A lysine on a loop of this DUF302 domain-containing protein, from an unclassified Mesorhizobium, offers a binder both a positive charge and a hydrocarbon stem to lean against. Our starting nanobody gathers its CDR3 loop around it.

Target sequence: MRDASDVSNGTAGVATWAGSHNGERAQVRTIVDTLATRKLPARWLSVSITEPVAVPGVFDMMMRPGSPTTFSNFDHLEHTLPKTAAFPDEAVLRTNRKGVVFPQEVIAAHAGIFAEGHAKELLITPKGVRIVWLLAQADRARYGVFRQAAFGDARLDPALIEKLLGAASSVRDAINQCERQAA

Starting nanobody: QVQLQESGGGLVQAGGSLRLSCAASGSIFSSSQVGWYRQAPGKEREFVAGINFRGNTYYADSVKGRFTISRDNAKNTVYLQMNSLKPEDTAVYYCAVDVFFIGDLFLPDEDDADYWGQGTQVTVSS

Backbone model:
Amino acid sequence: MRDASDVSNGTAGVATWAGSHNGERAQVRTIVDTLATRKLPARWLSVSITEPVAVPGVFDMMMRPGSPTTFSNFDHLEHTLPKTAAFPDEAVLRTNRKGVVFPQEVIAAHAGIFAEGHAKELLITPKGVRIVWLLAQADRARYGVFRQAAFGDARLDPALIEKLLGAASSVRDAINQCERQAA
Amino acid sequence: QVQLQESGGGLVQAGGSLRLSCAASGSIFSSSQVGWYRQAPGKEREFVAGINFRGNTYYADSVKGRFTISRDNAKNTVYLQMNSLKPEDTAVYYCAVDVFFIGDLFLPDEDDADYWGQGTQVTVSS
């Protein structure tokens, strides 16, 4: 992570880093999700490139969607997109607009990190690209006895952040290059 | 793509109440975040109240306890109930919608709003 000269304080007290990554505006957030009543709470890493993307709407890919989460609008997106074989079997694609077409093969070619079990969400909008990654889930034994979320020694790895920012940037660049060629 | 229509503004005595409405076109509204902003003459536009896609509500300190934001997704409408109005609440009130949010998920930044209404005047006389 380069040139992190600004720190943005979220209004809900959530720590957010905002800065520049290879000349693109970026955000990094950690999120503790305690919404699920029968599942262990989880700590998530959200990484975004907040630069324009040439898409006609919201493209949201969620791996193994299930119970609602606090980090995503996925469950409120009304339209499920048909999925090509280039995406993992466990992925579900949604959009907010009926009949929009996304460059799915291009997106899939640059989303290889979603073969890893920790990758959860790829969100693409005209405002940027966000990747959500599972950092930790609460210890089952501790949560069941004390009803406290404990995540062990889960720390932010700068190499992971760089990998996710790189993946988000790569998806954005590929989409924008595809749009320029179609023009 | 989304058209927003504010209504419910007008002249009211201090201590009175008004209810603003923001009606939006299309089903895209139910998956959006909505904010109310206001701009008094000679001042910068400021955040008043917001409601995210999950229904969580947020308020500027100056209006907490007096204003209530709510949404009716079946009618594609957001409401701002304004009680105990003060002369300092006099402003043009704008509805703004963030459909394509990517960064912060819960409090719309004015610069991140995708669509704006034309505004409705609220005047509170002393």
């Amino acid at each position: 992570m380069r040139d992190a000269s600004d720190v943005s304080n979220g209004t809900a007290g959530v720590a957010t880093w905002a800065g520049s990554h290879n000349g693109e505006r970026a955000q990094v957030r950690t999120i503790v999700d305690t919404l699920a009543t029968r599942k262990l709470p989880a700590r998530w890493l959200s990484v975004s490139i907040t630069e324009p993307v040439a898409v006609p709407g919201v493209f949201d890919m969620m791996m193994r969607p299930g119970s609602p989460t606090t980090f995503s609008n996925f469950d409120h997106l009304e339209h499920t997109l048909p999925k090509t074989a280039a995406f993992p079997d466990e992925a579900v694609l949604r959009t907010n607009r009926k009949g929009v077409v996304f460059p799915q093969e291009v997106i899939a070619a640059h989303a290889g990190i979603f073969a890893e079990g920790h990758a959860k969400e790829l969100l693409i909008t005209p405002k940027g690209v966000r990747i959500v990654w599972l950092l930790a889930q609460a210890d089952r034994a501790r949560y069941g006895v004390f009803r406290q979320a404990a995540f062990g020694d889960a720390r932010l790895d700068p190499a992971l952040i760089e990998k996710l920012l790189g993946a988000a940037s790569s998806v954005r660049d590929a989409i924008n290059q595809c749009e320029r060629q179609a023009a | 793509q989304v058209q927003l229509q504010e209504s419910g503004g007008g002249l009211v005595q201090a201590g009175g109440s008004l209810r603003l409405s923001c009606a939006a076109s299309g089903s895209i509204f139910s998956s959006s975040q909505v904010g109310w902003y206001r701009q008094a003459p000679g001042k910068e536009r400021e955040f008043v109240a917001g409601i995210n896609f999950r229904g969580n509500t947020y308020y500027a300190d100056s209006v907490k306890g007096r204003f209530t934001i709510s949404r009716d997704n079946a009618k594609n409408t957001v409401y701002l109930q304004m009680n105990s109005l003060k002369p300092e609440d006099t402003a043009v009130y704008y509805c703004a919608v963030d459909v394509f949010f990517i960064g912060d998920l819960f409090l719309p930044d004015e610069d991140d709003a995708d669509y704006w209404g034309q505004g409705t005047q609220v005047t509170v006389s002393s």

Numbering is sequential along each chain, not by an antibody scheme. Every structure and outcome here is a computer prediction, and no binding has been measured.

That target lysine, Lys127, forms salt bridges with the binder's Asp98 and Asp114, while binder Phe100 and Ile102 rest against it. From CDR2, Phe53 meets target Ser72 and Asn73. Each step makes substitutions in the best nanobody so far, the incumbent, and only improvements carry forward.

## Step 1: Asp98 and Leu105

What happens with leucine in place of Asp98 and phenylalanine in place of Leu105, both in CDR3?

Result: Predicted affinity is about the same. The pose shifts, and binder positions 98 and 114 lose their salt bridges to target Lys127. New contacts may compensate, including binder Phe105 against target Gln27 and binder Phe53 against target Arg29.

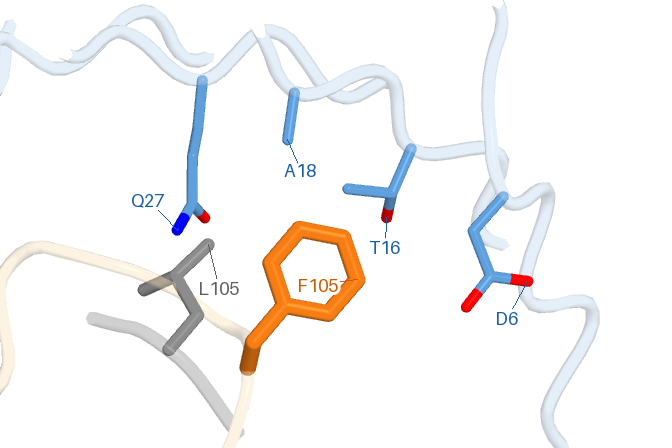
Phenylalanine (orange) in place of Leu105 (gray), with target Thr16, Ala18 and Gln27 (blue) and the old binder overlaid on the new pose. Only one of the repeated predictions is pictured each time, with dashes for its possible hydrogen bonds; the text goes by what most predictions agree on, which may be fewer bonds.

## Step 2: Ile102 and Gly103

How does CDR3 take phenylalanine in place of Ile102 and alanine in place of Gly103?

Result: The variant scores below the incumbent and cannot be placed reliably. Ile102 normally nestles among target Thr50, Leu123, Thr125 and Lys127 through Arg130. A ring may be too bulky there, though alanine could also contribute.

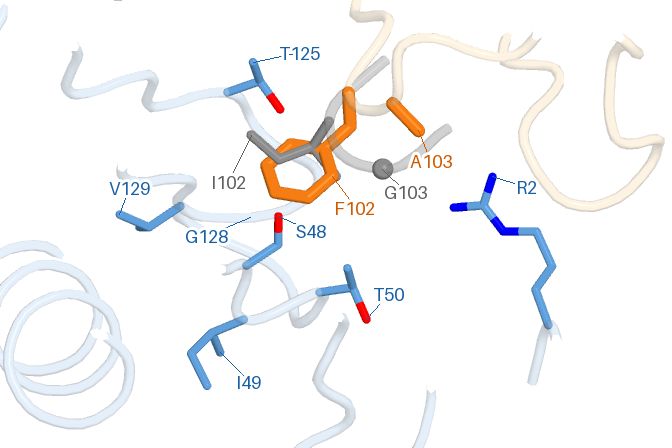
Phenylalanine in place of Ile102 and alanine in place of Gly103, with target Thr50, Thr125 and Val129.

## Step 3: Ile102 and Phe106

What about proline in place of Ile102 and leucine in place of Phe106?

Result: Predicted affinity is far lower, and no dependable pose emerges. Binder Phe106 has no lasting target contact to lose, so suspicion falls on proline, which restricts the backbone at a closely packed position.

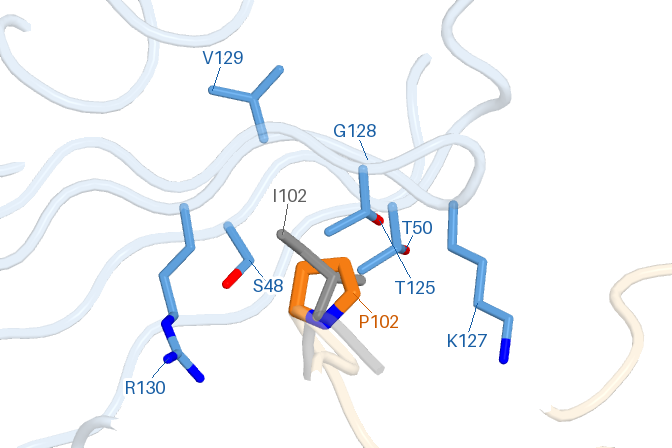
Proline in place of Ile102, with target Thr50, Thr125, Lys127 and Arg130.

## Step 4: Leu105 and Leu107

What comes of phenylalanine in place of Leu105 and glutamine in place of Leu107?

Result: This pair scores level with the incumbent. Binder position 105 trades a glancing touch on target Arg29 for packing against target Gln27. Neither side chain at 107 engages the target steadily.

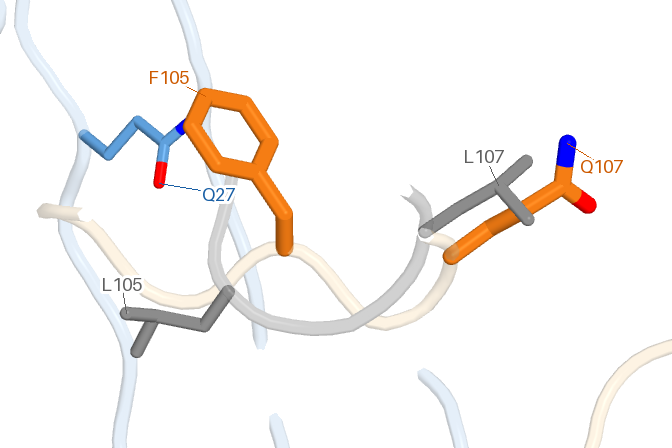
Phenylalanine in place of Leu105 and glutamine in place of Leu107, with target Gln27 and the old binder overlaid on the new pose.

## Step 5: Phe100

Does tyrosine in place of Phe100 make a difference?

Result: It is predicted to improve binding, and Tyr100 joins the incumbent. The residue still lies against target Val58, Pro126 and Lys127 and keeps its backbone hydrogen bond to target Thr125. It now also reaches target Gly57, suggesting that the hydroxyl extends the ring's fit along this loop.

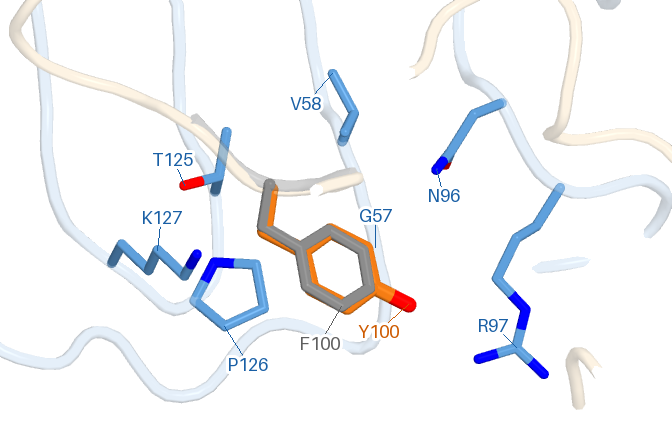
Tyrosine in place of Phe100, with target Gly57, Val58, Pro126 and Lys127.

## Step 6: Ser31 and Gly103

How do isoleucine in place of CDR1's Ser31 and aspartate in place of Gly103 fare?

Result: Predicted binding is essentially unchanged. Ile31 leans on target His76, giving up a backbone hydrogen bond to target Asn73. Asp103 forms a salt bridge with target Arg29, which glycine only grazes, but the new contacts bring no net gain.

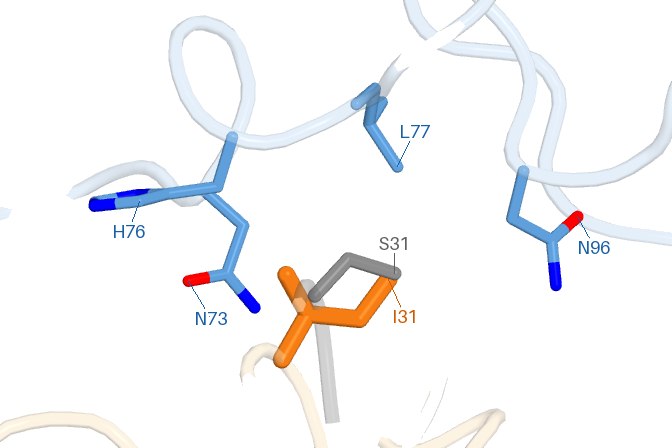
Isoleucine in place of Ser31, with target Asn73, His76 and Leu77.

## Step 7: Val99 and Ile102

What follows from asparagine in place of Val99 and serine in place of Ile102?

Result: The design scores far below the incumbent, with its pose uncertain. Small, polar serine probably cannot reproduce isoleucine's packing around target Leu123 and Val129. Val99 only brushes target Val58 and Asn96, but its replacement may matter too.

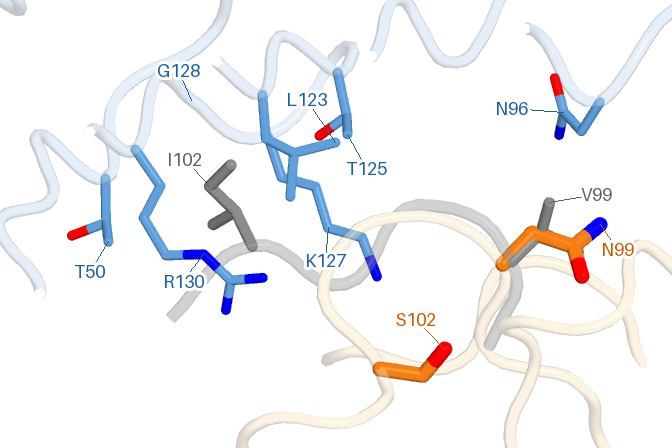
Serine in place of Ile102 and asparagine in place of Val99, overlaid on the earlier pose, with target Asn96, Leu123 and Arg130.

## Step 8: Asp114

What does leucine in place of Asp114, near the end of CDR3, do?

Result: It is predicted to impair binding severely, leaving no trustworthy pose. Leucine cannot make aspartate's salt bridge to target Lys127, a plausible cause. Step 1 loses that bridge without penalty in a shifted pose, however, so aspartate may also support the loop's shape.

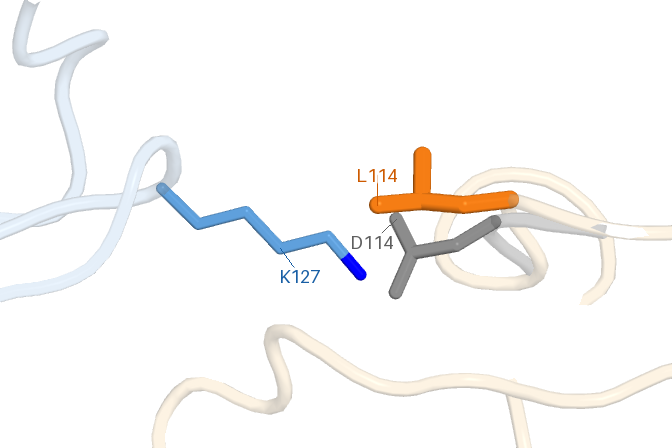
Leucine in place of Asp114, overlaid on the earlier pose, with target Lys127.

## Step 9: Arg54 and Gly103

What if we put threonine in place of CDR2's Arg54 and aspartate in place of Gly103?

Result: Predicted affinity hardly moves. Thr54 drops arginine's hydrogen bond to the target's Thr69 backbone and its contact with neighbouring Thr70, while Asp103 again pairs with target Arg29. The effects may cancel, or both may be small.

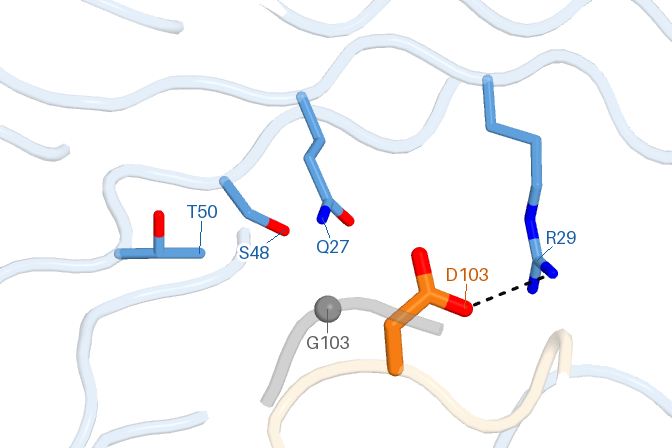
Aspartate in place of Gly103, with target Gln27, Arg29, Ser48 and Thr50.

## Step 10: Ile28 and Leu105

Where do serine in place of CDR1's Ile28 and glutamate in place of Leu105 lead?

Result: The pair scores above the incumbent, and both carry forward. Position 28 swaps packing against target Asn96 for a hydrogen bond to target Glu78. Glu105 only skims target Arg29, whereas leucine rests on both it and target Phe71. The hydrogen bond or an acid near arginine could help, but this step cannot separate them.

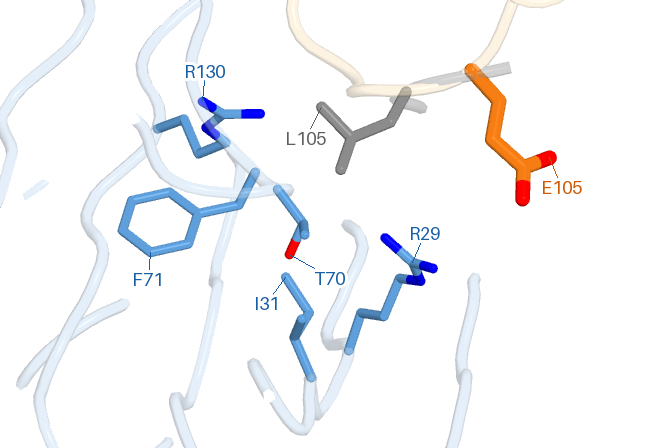
Glutamate in place of Leu105, with target Arg29, Phe71 and Arg130.

## Step 11: Phe53

How does CDR2 respond to isoleucine in place of Phe53?

Result: Predicted affinity is much lower. Isoleucine keeps contact with target Asn73 and His76 but loses Ser72. Its branched shape may suit this surface less than a flat ring does, though the contacts alone do not explain so large a drop.

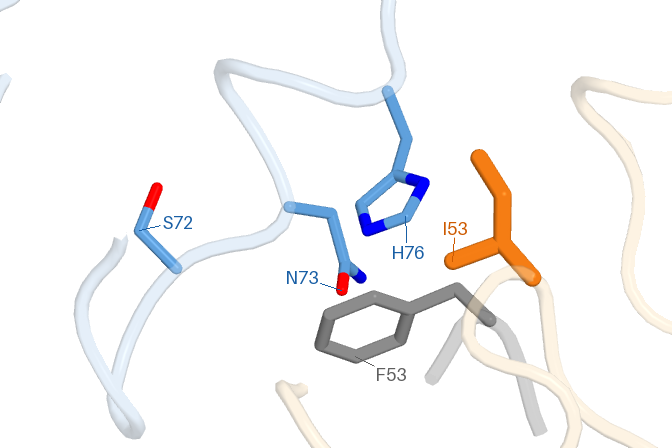
Isoleucine in place of Phe53, with target Ser72, Asn73 and His76.

## Step 12: Phe53 again

And serine in place of Phe53?

Result: This substitution is predicted to diminish binding. Serine makes a hydrogen bond to target Asn73, which apparently does not repay the loss of the ring's packing across target Ser72, Asn73 and His76.

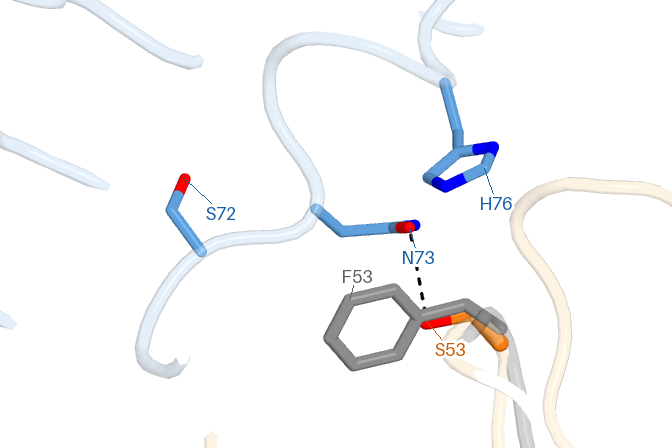
Serine in place of Phe53, with target Ser72, Asn73 and His76.

## Step 13: Ser30 and Asp112

What is the effect of arginine in place of Ser30 and glutamate in place of Asp112?

Result: Together they are predicted to boost binding, and both enter the incumbent. In CDR1, Arg30 replaces a hydrogen bond to target Glu78 with packing and a salt bridge. In CDR3, Glu112 keeps the backbone hydrogen bond to target Lys127 and adds a salt bridge, probably through its longer reach. Either charge pairing could drive the gain.

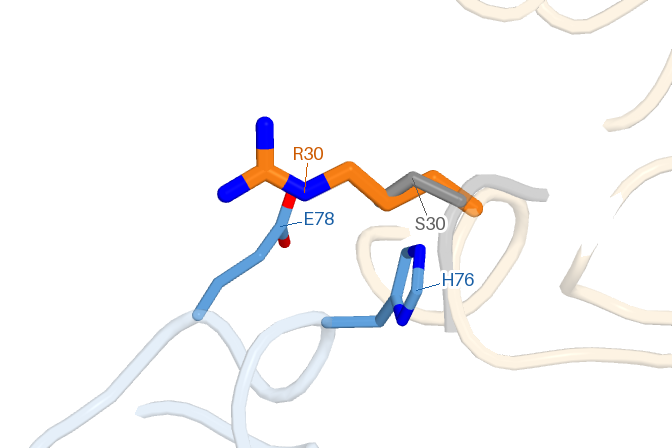
Arginine in place of Ser30, with target His76 and Glu78.

## Step 14: Val99 and Gly103

How about proline in place of Val99 and tyrosine in place of Gly103?

Result: The variant scores far below the incumbent. Both original residues touch the target only lightly. Pro99 gains a backbone hydrogen bond to target Asn96, and Tyr103 meets target Thr50. Yet binder Tyr100 loses target Val58 and binder Ile102 loses target Thr125, suggesting that CDR3 sits differently.

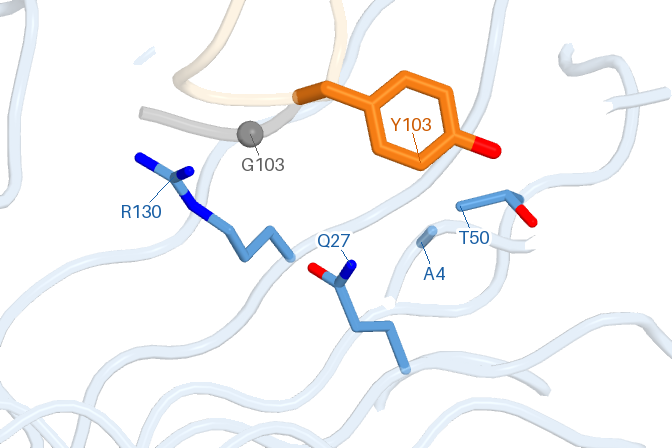
Tyrosine in place of Gly103, with target Gln27, Thr50 and Arg130.

## Step 15: Tyr58

What changes with alanine in place of CDR2's Tyr58?

Result: Predicted affinity is lower. Neither residue has a steady target contact, so the effect looks indirect, perhaps through weaker loop support. Elsewhere, binder Ser27 loses its hydrogen bond to target Asn96, and binder Asp104 its packing against target Phe71.

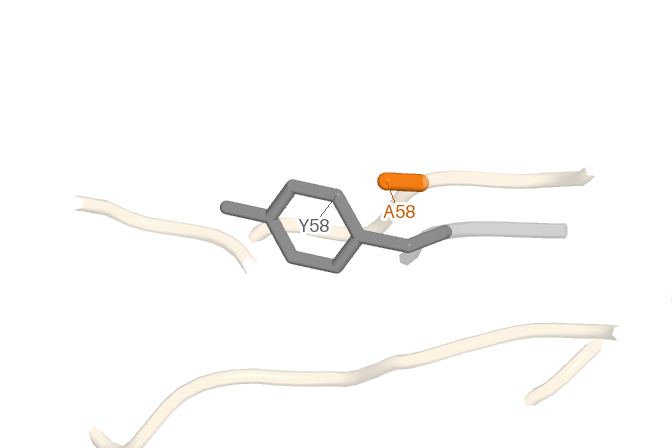
Alanine in place of Tyr58, with no target residue near enough to draw.

## Step 16: Ser31 and Asp104

What do valine in place of Ser31 and leucine in place of Asp104 bring?

Result: They are predicted to impair binding. Val31 adds packing against target Asn73 and Leu77. Leu104 lies against target Arg29 and Ile31 but forfeits aspartate's salt bridge to that arginine, which now has binder Arg54 close by. Poorer charge matching may outweigh the added packing.

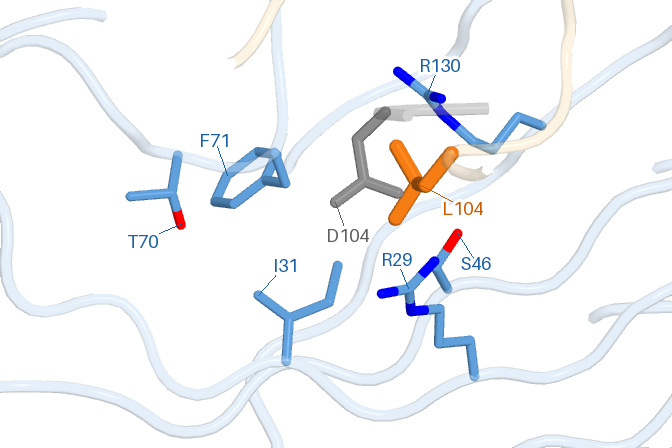
Leucine in place of Asp104, with target Arg29, Ile31 and Phe71.

## Step 17: Phe53 and Tyr100

What happens with proline in place of Phe53 and phenylalanine in place of Tyr100?

Result: The design roughly ties with the incumbent, which stays. Pro53 holds target Asn73 and His76 without Ser72, and Phe100 loses target Val58. Binder Arg54 gains a hydrogen bond to target Asn73, but given steps 5 and 11, the contacts do not readily explain the tie.

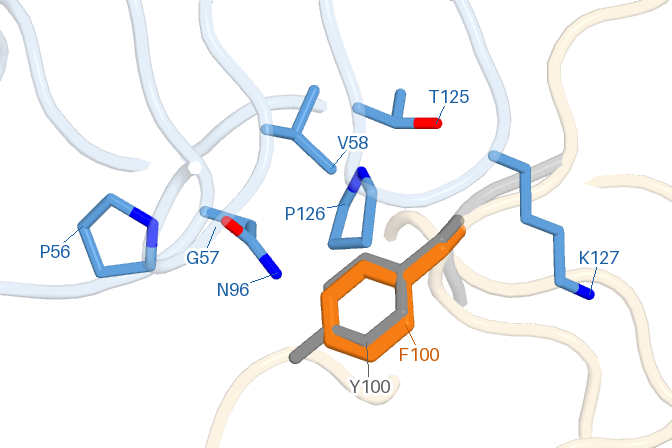
Phenylalanine in place of Tyr100, with target Gly57, Val58, Pro126 and Lys127.

## Step 18: Val99

How does proline in place of Val99 fare alone?

Result: It is predicted to diminish binding sharply. Like valine, it just grazes target Val58 and Asn96, but binder Phe101 loses target Asn73 and binder Ile102 loses target Thr125. Proline's rigid backbone probably distorts CDR3, which could also account for step 14.

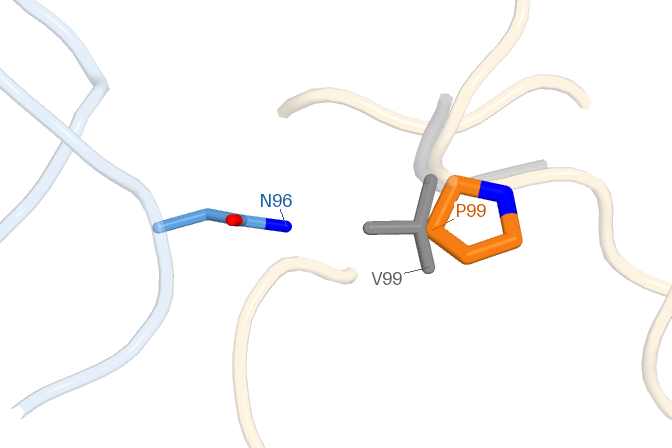
Proline in place of Val99, with target Asn96.

## What this target wants

The best design is the incumbent from step 13, which scores far above the start and has a confidently predicted interface. Its new residues are Ser28, Arg30, Tyr100, Glu105 and Glu112.

Final nanobody: QVQLQESGGGLVQAGGSLRLSCAASGSSFRSSQVGWYRQAPGKEREFVAGINFRGNTYYADSVKGRFTISRDNAKNTVYLQMNSLKPEDTAVYYCAVDVYFIGDEFLPDEDEADYWGQGTQVTVSS

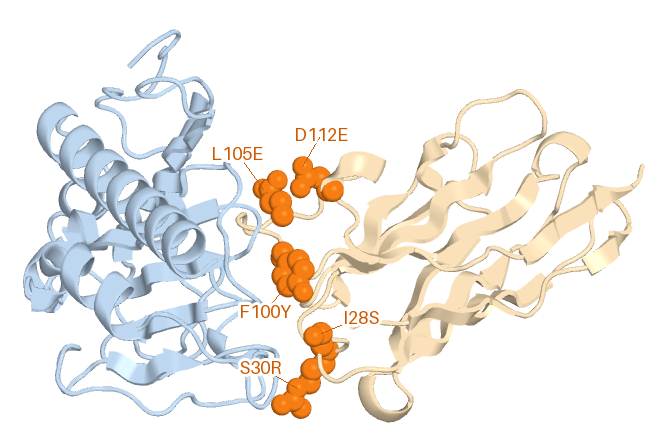
The final complex, with the target pale blue, the binder pale orange and side chains that differ from the start as orange spheres.

The predictions favor complementary charges around a closely packed CDR3. Binder Asp98, Glu112 and Asp114 surround target Lys127, binder Asp104 and Glu105 face target Arg29, and binder Arg30 pairs with target Glu78. Of these, only Asp114 is tested alone. Small polar side chains at binder positions 27 and 28 supply hydrogen bonds to target Asn96.

For packing, the predictions favor tyrosine at binder position 100 against target Gly57, Val58 and Pro126, and isoleucine at 102 beside target Leu123 and Val129. At binder position 53, phenylalanine suits target Asn73 and His76 better than isoleucine or serine, although proline is tolerated in one pairing.

In the binder, they argue against proline at 99, leucine at 114 and trimming Tyr58 to alanine, and every pair that replaces Ile102 scores lower. Even a residue that scarcely meets the target deserves care, since it may position those that do.